Interviewer: The target is a HicB family antitoxin from a Mycobacteriaceae toxin-antitoxin system.

Target sequence: MEHHYTYRVEWSDERYEYTARCLEIRGLWVAAPTAQQALAMIEAEVEQNLRSNEELGLPLPTPLTEQNFSGRFMVRTSPSLHARLMVEATEQGVSLNQWVVQKLVDRRPSLDW

Starting minibinder: MSKLEKAIRIEKESRLLYEYALASGFSDSEAKQLVFQLNIALDYLDEEDENEDYANERKYYKAYVKAVRKALRKFAKKYGLEEYLF

Co-folded model of the target and the binder:
């Protein structure tokens, strides 16, 4: 079955090339002069990696987009930011959690209309 | 386990995995890639800070290392390479 992994392709000023990586497979990356070449190269590297592991009966990572997330997680912040958020939430009459969620989903209007 | 003991263990496991891959018909480059992947998994698991948001990834690496070690124990016993087992 085809695995739907997440790829990242971006320009690297340090390497003066495009780099590509697969988010589910740490440490596996490539570089190439164009984004298209980098993507093709990382897809090939991933295919070989999966084939090698499958032949040895080793487990493959679950694609990020196919994983379950509870929606619950811990955020560690500075004491000053924590205090500011608490004051703001109190002023708005909502819980700290509700206030933080509102800040995370808040969106700016599109720049072009 | 001390940093020295961990390094010796990783070296022995890496050598054994490399030989196992060659014996299984993989090329030199494929065997090296498998060793690299094992080292990435071991480095990840050596981290002290466990984050619940990455529990699935940590579970995956634990299973990966466990599967590798199971295969290596079987391989080492078959070919008299137990000195490379931890």
């Amino acid at each position: 079955m085809e695995h739907h992994y997440t790829y990242r392709v971006e320009w690297s000023d340090e390497r003066y090339e495009y780099t590509a990586r697969c988010l589910e497979i740490r440490g596996l990356w490539v570089a190439a002069p164009t984004a298209q070449q980098a993507l093709a190269m990382i897809e090939a590297e991933v295919e070989q990696n999966l084939r090698s592991n499958e032949e040895l009966g080793l487990p493959l990572p679950t694609p990020l987009t196919e994983q379950n997330f509870s929606g619950r997680f811990m955020v560690r912040t500075s004491p000053s930011l924590h205090a500011r958020l608490m004051v703001e939430a109190t002023e708005q009459g909502v819980s700290l959690n509700q206030w933080v969620v509102q800040k995370l989903v808040d969106r700016r209007p599109s720049l072009d209309w | 386990m001390s940093k020295l003991e961990k390094a010796i263990r990783i070296e022995k496991e890496s050598r054994l995995l490399y030989e196992y891959a060659l014996a299984s018909g993989f090329s030199d480059s494929e065997a090296k890639q498998l060793v690299f992947q094992l080292n990435i998994a071991l480095d990840y698991l050596d981290e002290e800070d466990e984050n619940e948001d990455y529990a699935n990834e940590r579970k995956y690496y634990k299973a990966y290392v466990k599967a590798v070690r199971k295969a290596l124990r079987k391989f080492a016993k078959k070919y008299g390479l137990e000195e490379y087992l931890f």

Designer: All structures and binding effects here are computed predictions, with no experimental measurements behind them.

Interviewer: What does F36M+I40W+N56H do to the binder?

Designer: This mutant ranks lower. Originally, Phe36 and Ile40 in the second helix rest against target Gly27 and Arg26, while Asn56 in the third grazes target Gln67 and Asn68. The mutant has no reliable modelled placement, so contacts cannot explain the loss.

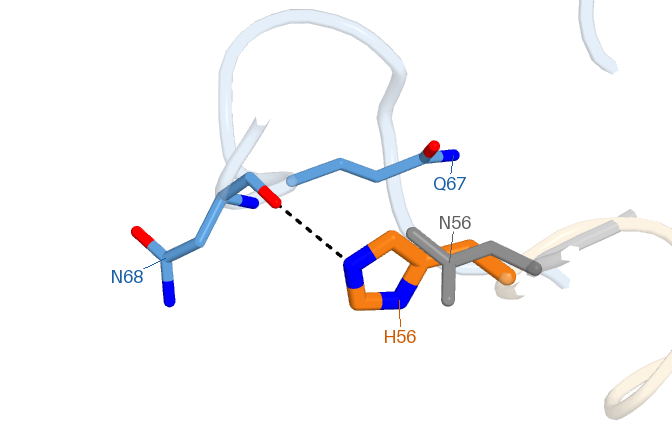
N56H beside target Gln67 and Asn68, with the old side chain gray, the new orange and target residues blue. Throughout, dashed lines are the polar contacts of just the one model drawn; the description keeps to bonds found in a majority of the models.

Interviewer: And L34I, in the second helix?

Designer: It is expected to help, and becomes the best design so far. Leucine touches target Leu56; isoleucine, branching nearer the backbone, also reaches Ser52. Binder Gln37 and Tyr64 lose hydrogen bonds to target Asn53, and Gln37 trades target Asn49 for the Arg26 backbone. Better packing may outweigh those losses.

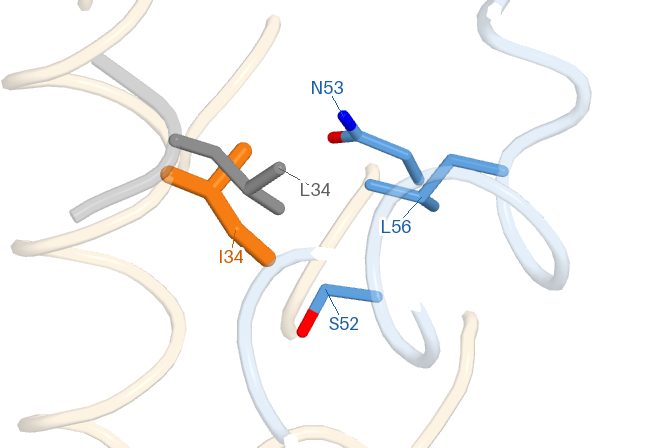
L34I with target Ser52, Asn53 and Leu56.

Interviewer: What about Y20F+I40Y+A71K?

Designer: Predicted affinity is far lower. Phe20 in the first helix still touches target Leu56, Lys71 in the third reaches Gly57, and Tyr40 hydrogen-bonds to target Arg26. However, binder Tyr44, Tyr61 and Gln37 lose their hold on that arginine. The larger Tyr40 may displace them, though no swap is isolated.

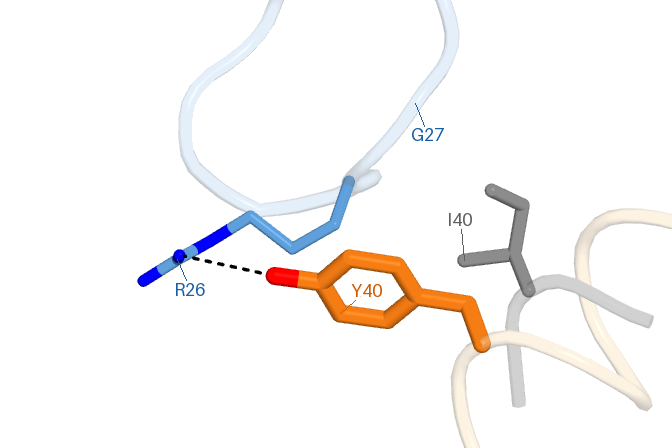
I40Y with target Arg26 and Gly27.

Interviewer: How does L22R+F26L+F36R+Y44F fare?

Designer: It is predicted to stabilize the complex, and all four swaps carry forward. Leu26, in a loop, keeps phenylalanine's contacts with target Ser52, Glu55 and Leu56, and Phe44 in the second helix still lies against target Arg26. Neither new arginine steadily touches the target, so the Gly27 contact disappears. Binder Tyr20 and Ala21 gain contacts with target Leu56, and Glu30 with target Gln48, suggesting closer seating.

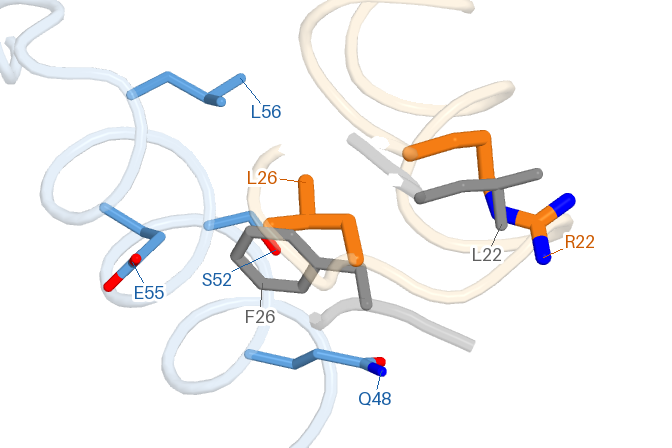
F26L and L22R with target Gln48, Ser52, Glu55 and Leu56.

Interviewer: What happens with S24E, in the first helix?

Designer: It ranks about level and is not kept. Serine only brushes target Glu55 and Leu56. Glutamate packs against Leu56 but brings negative charge near Glu55, so the effects may cancel.

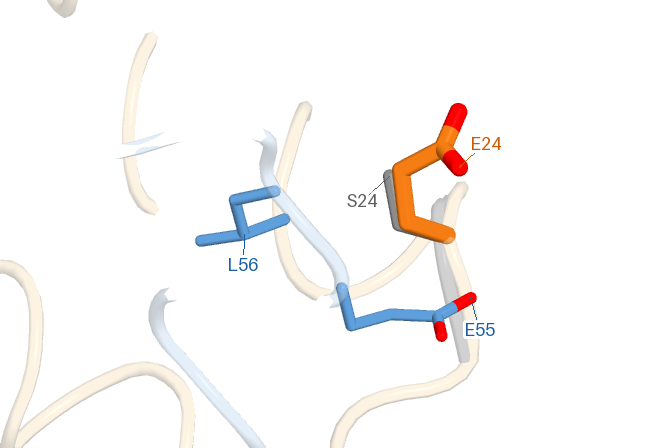
S24E with target Glu55 and Leu56.

Interviewer: And D53M, in the loop before the third helix?

Designer: Predicted affinity is essentially unchanged, so aspartate stays. It skims target Phe73 and Met74, whereas methionine settles against Phe73. That hydrophobic contact apparently adds little.

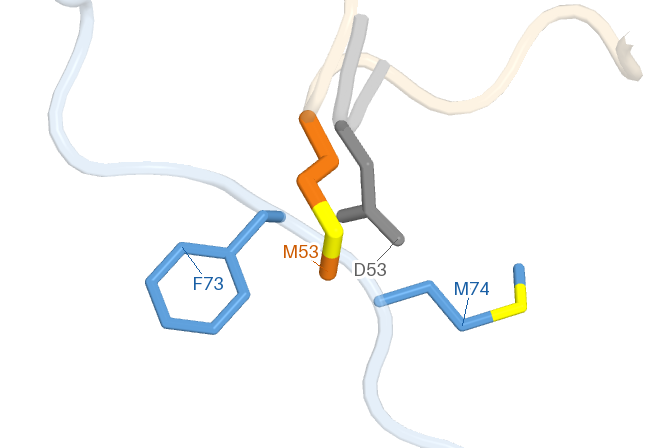
D53M with target Phe73 and Met74.

Interviewer: What does A21Y do?

Designer: This mutant is expected to be a much weaker binder. Both side chains touch target Leu56, but with tyrosine, binder Tyr20 loses its hydrogen bond to the Leu56 backbone, and binder Leu26 leaves target Ser52 and Glu55. The ring probably wedges the first helix away.

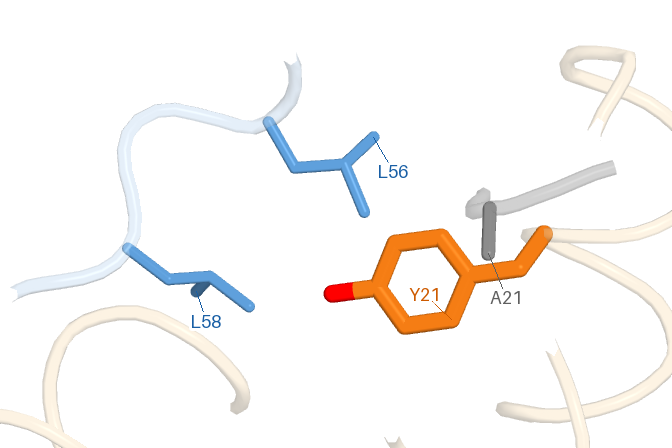
A21Y with target Leu56 and Leu58.

Interviewer: How about E30K+Q37E+Y60V?

Designer: It ranks far lower. In the second helix, Lys30 preserves the hydrogen bond to target Gln48, and Glu37 those to target Asn49 and Asn53, which Gln37 has regained. In the third, Tyr60 covers target Pro59, Leu60 and Pro61 and hydrogen-bonds to the Pro59 backbone; valine loses all this. That is the likeliest cause, although the charge changes could contribute.

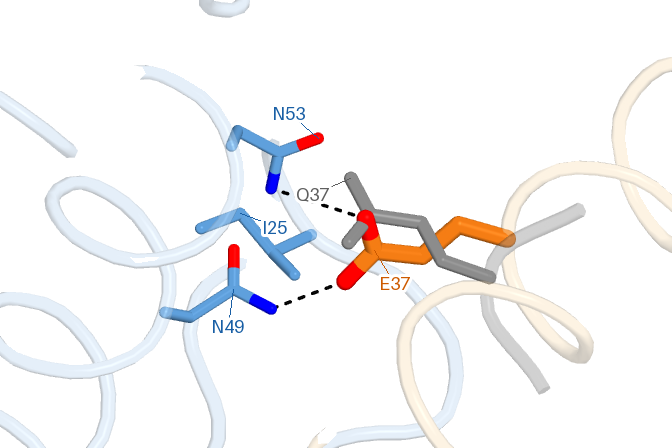
Q37E with target Ile25, Asn49 and Asn53.

Interviewer: And Y20F alone?

Designer: It is expected to make little difference, and tyrosine stays. The ring still meets target Leu56, so the lost hydrogen bond to its backbone seems dispensable. This points toward I40Y or A71K for the earlier drop.

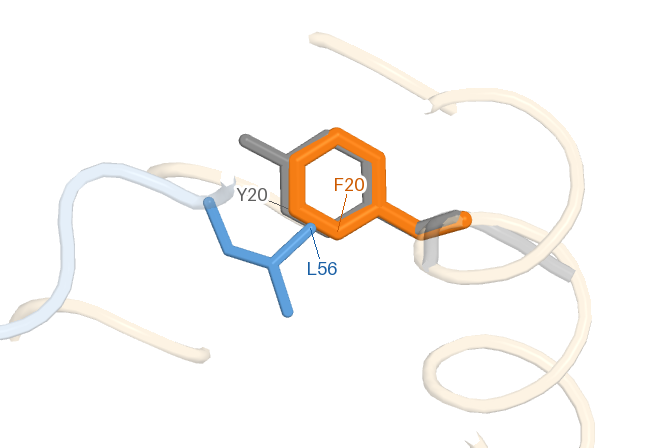
Y20F with target Leu56.

Interviewer: What comes of I34L+D53K+A63S?

Designer: The combination is predicted to destabilize the complex. Leu34 loses the contact isoleucine now makes with target Asn53, and binder Tyr20 and Ala21 lose contacts with target Leu56. Lys53 has no steady partner, while Ser63 in the third helix, like alanine, hardly meets target Pro59. The result fits a preference for Ile34 without isolating it.

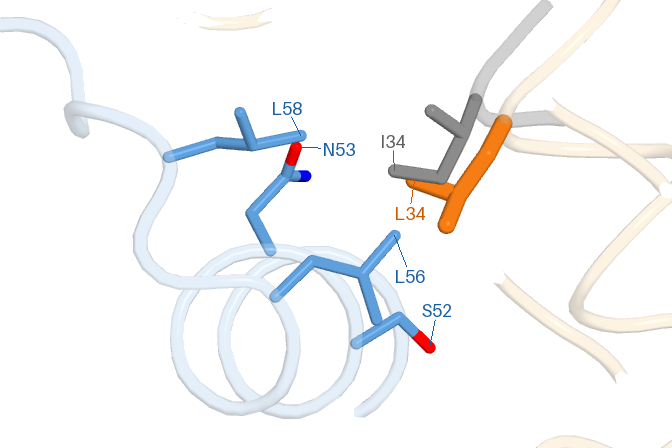
I34L with target Ser52, Asn53, Leu56 and Leu58.

Interviewer: What about Q33I, in the second helix?

Designer: The ranking holds about steady, so it is set aside. Glutamine grazes target Leu28 and Asn49, and isoleucine grazes Glu45 and Asn49, suggesting a peripheral position.

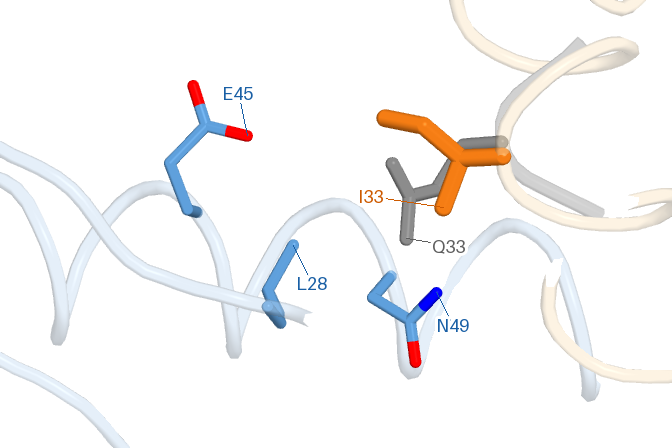
Q33I with target Leu28, Glu45 and Asn49.

Interviewer: And N39Q+E48Y+A63E+Y64W?

Designer: Predicted affinity stays similar, and nothing carries forward. Binder positions 39 and 48 remain out of contact, and 63 scarcely touches target Pro59. In the third helix, Trp64 retains tyrosine's hydrogen bond to target Asn53 and packing against Leu58 and Pro59, though it no longer packs against Asn53. Either aromatic donor seems workable.

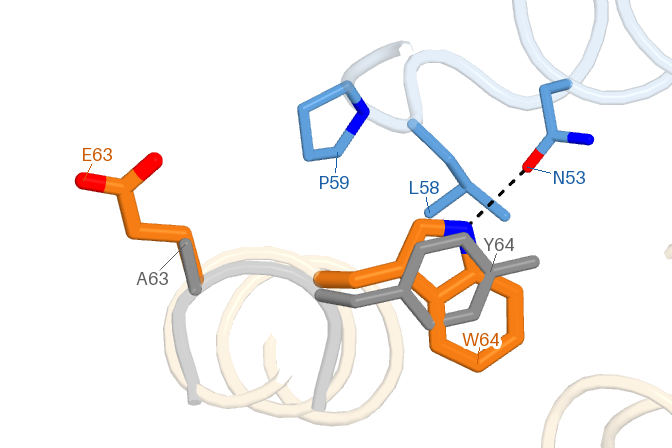
Y64W and A63E with target Asn53, Leu58 and Pro59.

Interviewer: How does L26T+F44N+E52A+Y61L turn out?

Designer: It is expected to hurt. Thr26 barely reaches target Ser52, Glu55 and Leu56, which leucine covers. At target Arg26, Asn44 replaces ring packing with a hydrogen bond, and Leu61 in the third helix loses tyrosine's contact. Loop position 52 has no partner either way. Reduced nonpolar coverage is a plausible cause.

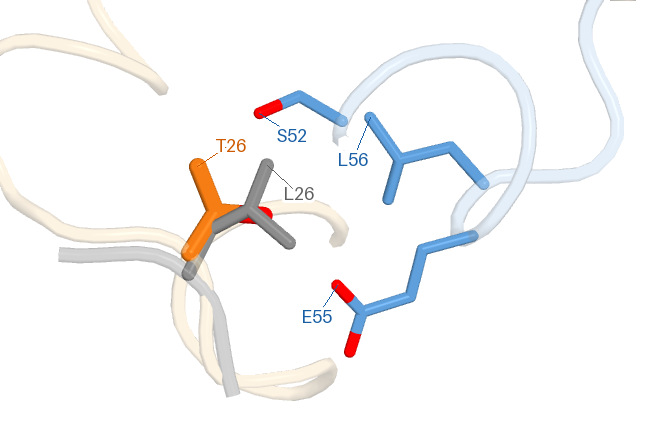
L26T with target Ser52, Glu55 and Leu56.

Interviewer: What does N56H do by itself?

Designer: It ranks much the same, so asparagine remains. Binder Asn56 now hydrogen-bonds to target Gln67 and the Asn68 backbone; histidine packs against them instead, perhaps an even trade. That makes F36M or I40W more suspect in the first mutant, although the background differs.

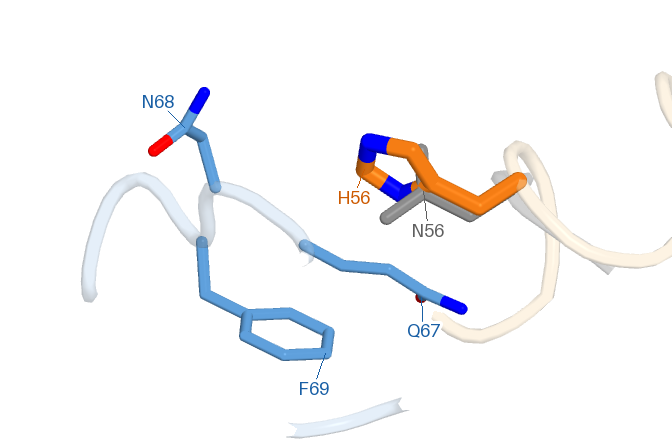
N56H with target Gln67, Asn68 and Phe69.

Interviewer: And L42V+D53N+A63E?

Designer: This is expected to be a stronger binder, and becomes the best design so far. Position 42 in the second helix stays off the interface, and 63 still just brushes target Pro59. Unlike aspartate, binder Asn53 packs against target Phe73 and Met74 and hydrogen-bonds to the Met74 backbone. Its neutral amide, able to donate a hydrogen bond, may explain the gain, though it is not tested alone.

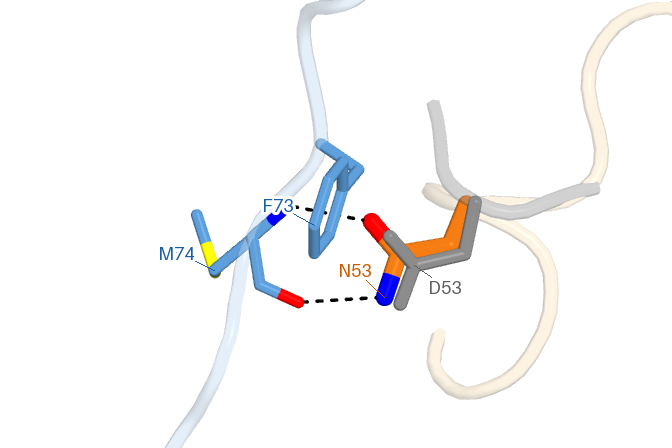
D53N with target Phe73 and Met74.

Interviewer: What about S24N+N53V+N56V?

Designer: Predicted affinity is lower. Asn24 gains packing against target Leu56, but Val53 loses target Phe73 and Met74. Val56 still touches target Gln67, without hydrogen bonds to it or Asn68. Valine's short, nonpolar side chain probably cannot replace these amides.

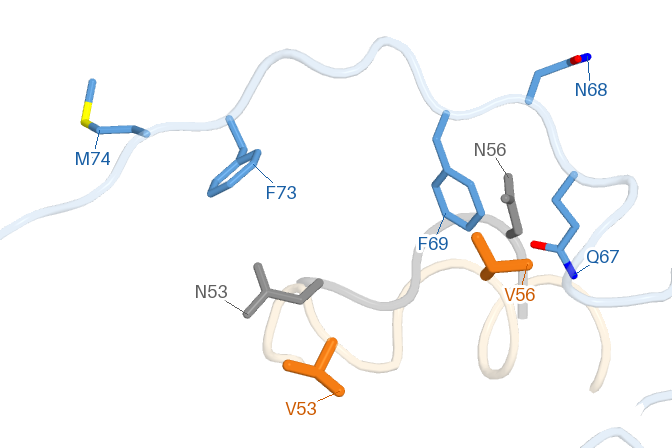
N56V and N53V with target Gln67, Asn68, Phe69, Phe73 and Met74.

Interviewer: And I34N+Y60M+E63M?

Designer: That mutant ranks lower. Asn34 keeps target Leu56 but loses Ser52 and Asn53, and binder Tyr64 also leaves target Asn53. Met60 retains only target Pro61, without tyrosine's backbone hydrogen bond, while Met63 remains marginal at target Pro59. Losses at 34 and 60 could each matter.

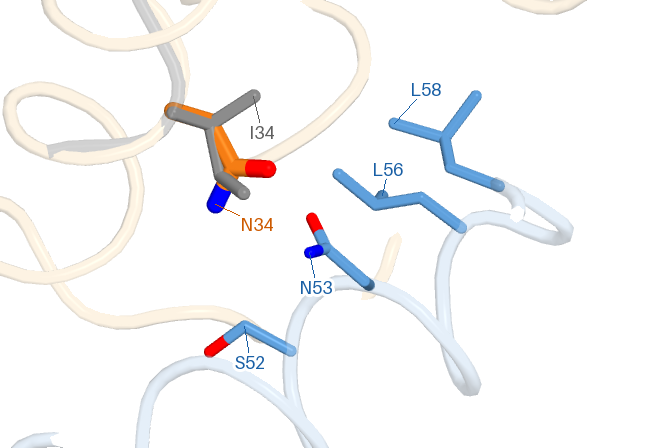
I34N with target Ser52, Asn53, Leu56 and Leu58.

Interviewer: Which design is best overall?

Designer: The one carrying L22R+F26L+L34I+F36R+L42V+Y44F+D53N+A63E. It ranks far higher than the start, with a confidently predicted interface.

Its sequence: MSKLEKAIRIEKESRLLYEYARASGLSDSEAKQIVRQLNIAVDFLDEEDENENYANERKYYKEYVKAVRKALRKFAKKYGLEEYLF

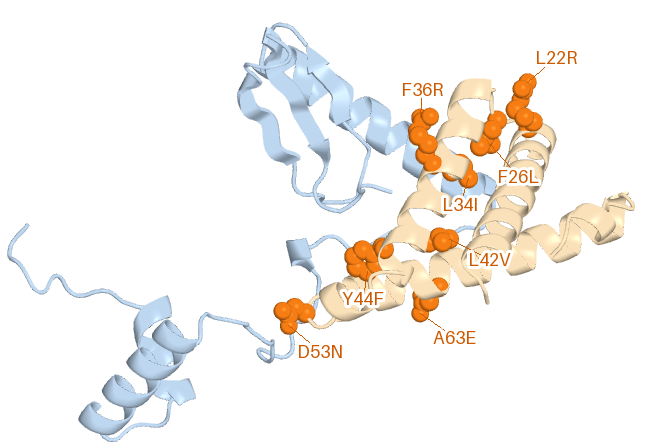
The final complex, target pale blue and binder pale orange, with side chains changed from the start as orange spheres.

Interviewer: What does this target want from a binder?

Designer: The predictions favor close nonpolar packing around target Leu56: an aromatic at binder position 20, a small residue at 21, leucine at 26 and isoleucine at 34. Target Leu58 through Pro61 suits binder Tyr60, an aromatic donor at 64, and compact Ala67 and Val68. Target Arg26 is surrounded by binder Ile40, Phe44 and Tyr61, with a salt bridge from Glu57.

Polar contacts complete the interface: binder Glu30 with target Gln48, Gln37 with target Asn49 and Asn53, binder Asn53 with the target Met74 backbone, and Asn56, where histidine is tolerated, with target Gln67 and Asn68.

The clearest thing to avoid is bulk at binder position 21. Combined swaps also suggest avoiding large rings at 40, polar residues at 26 and 34, valine at 53 and 56, and losing the rings at 44, 60 and 61.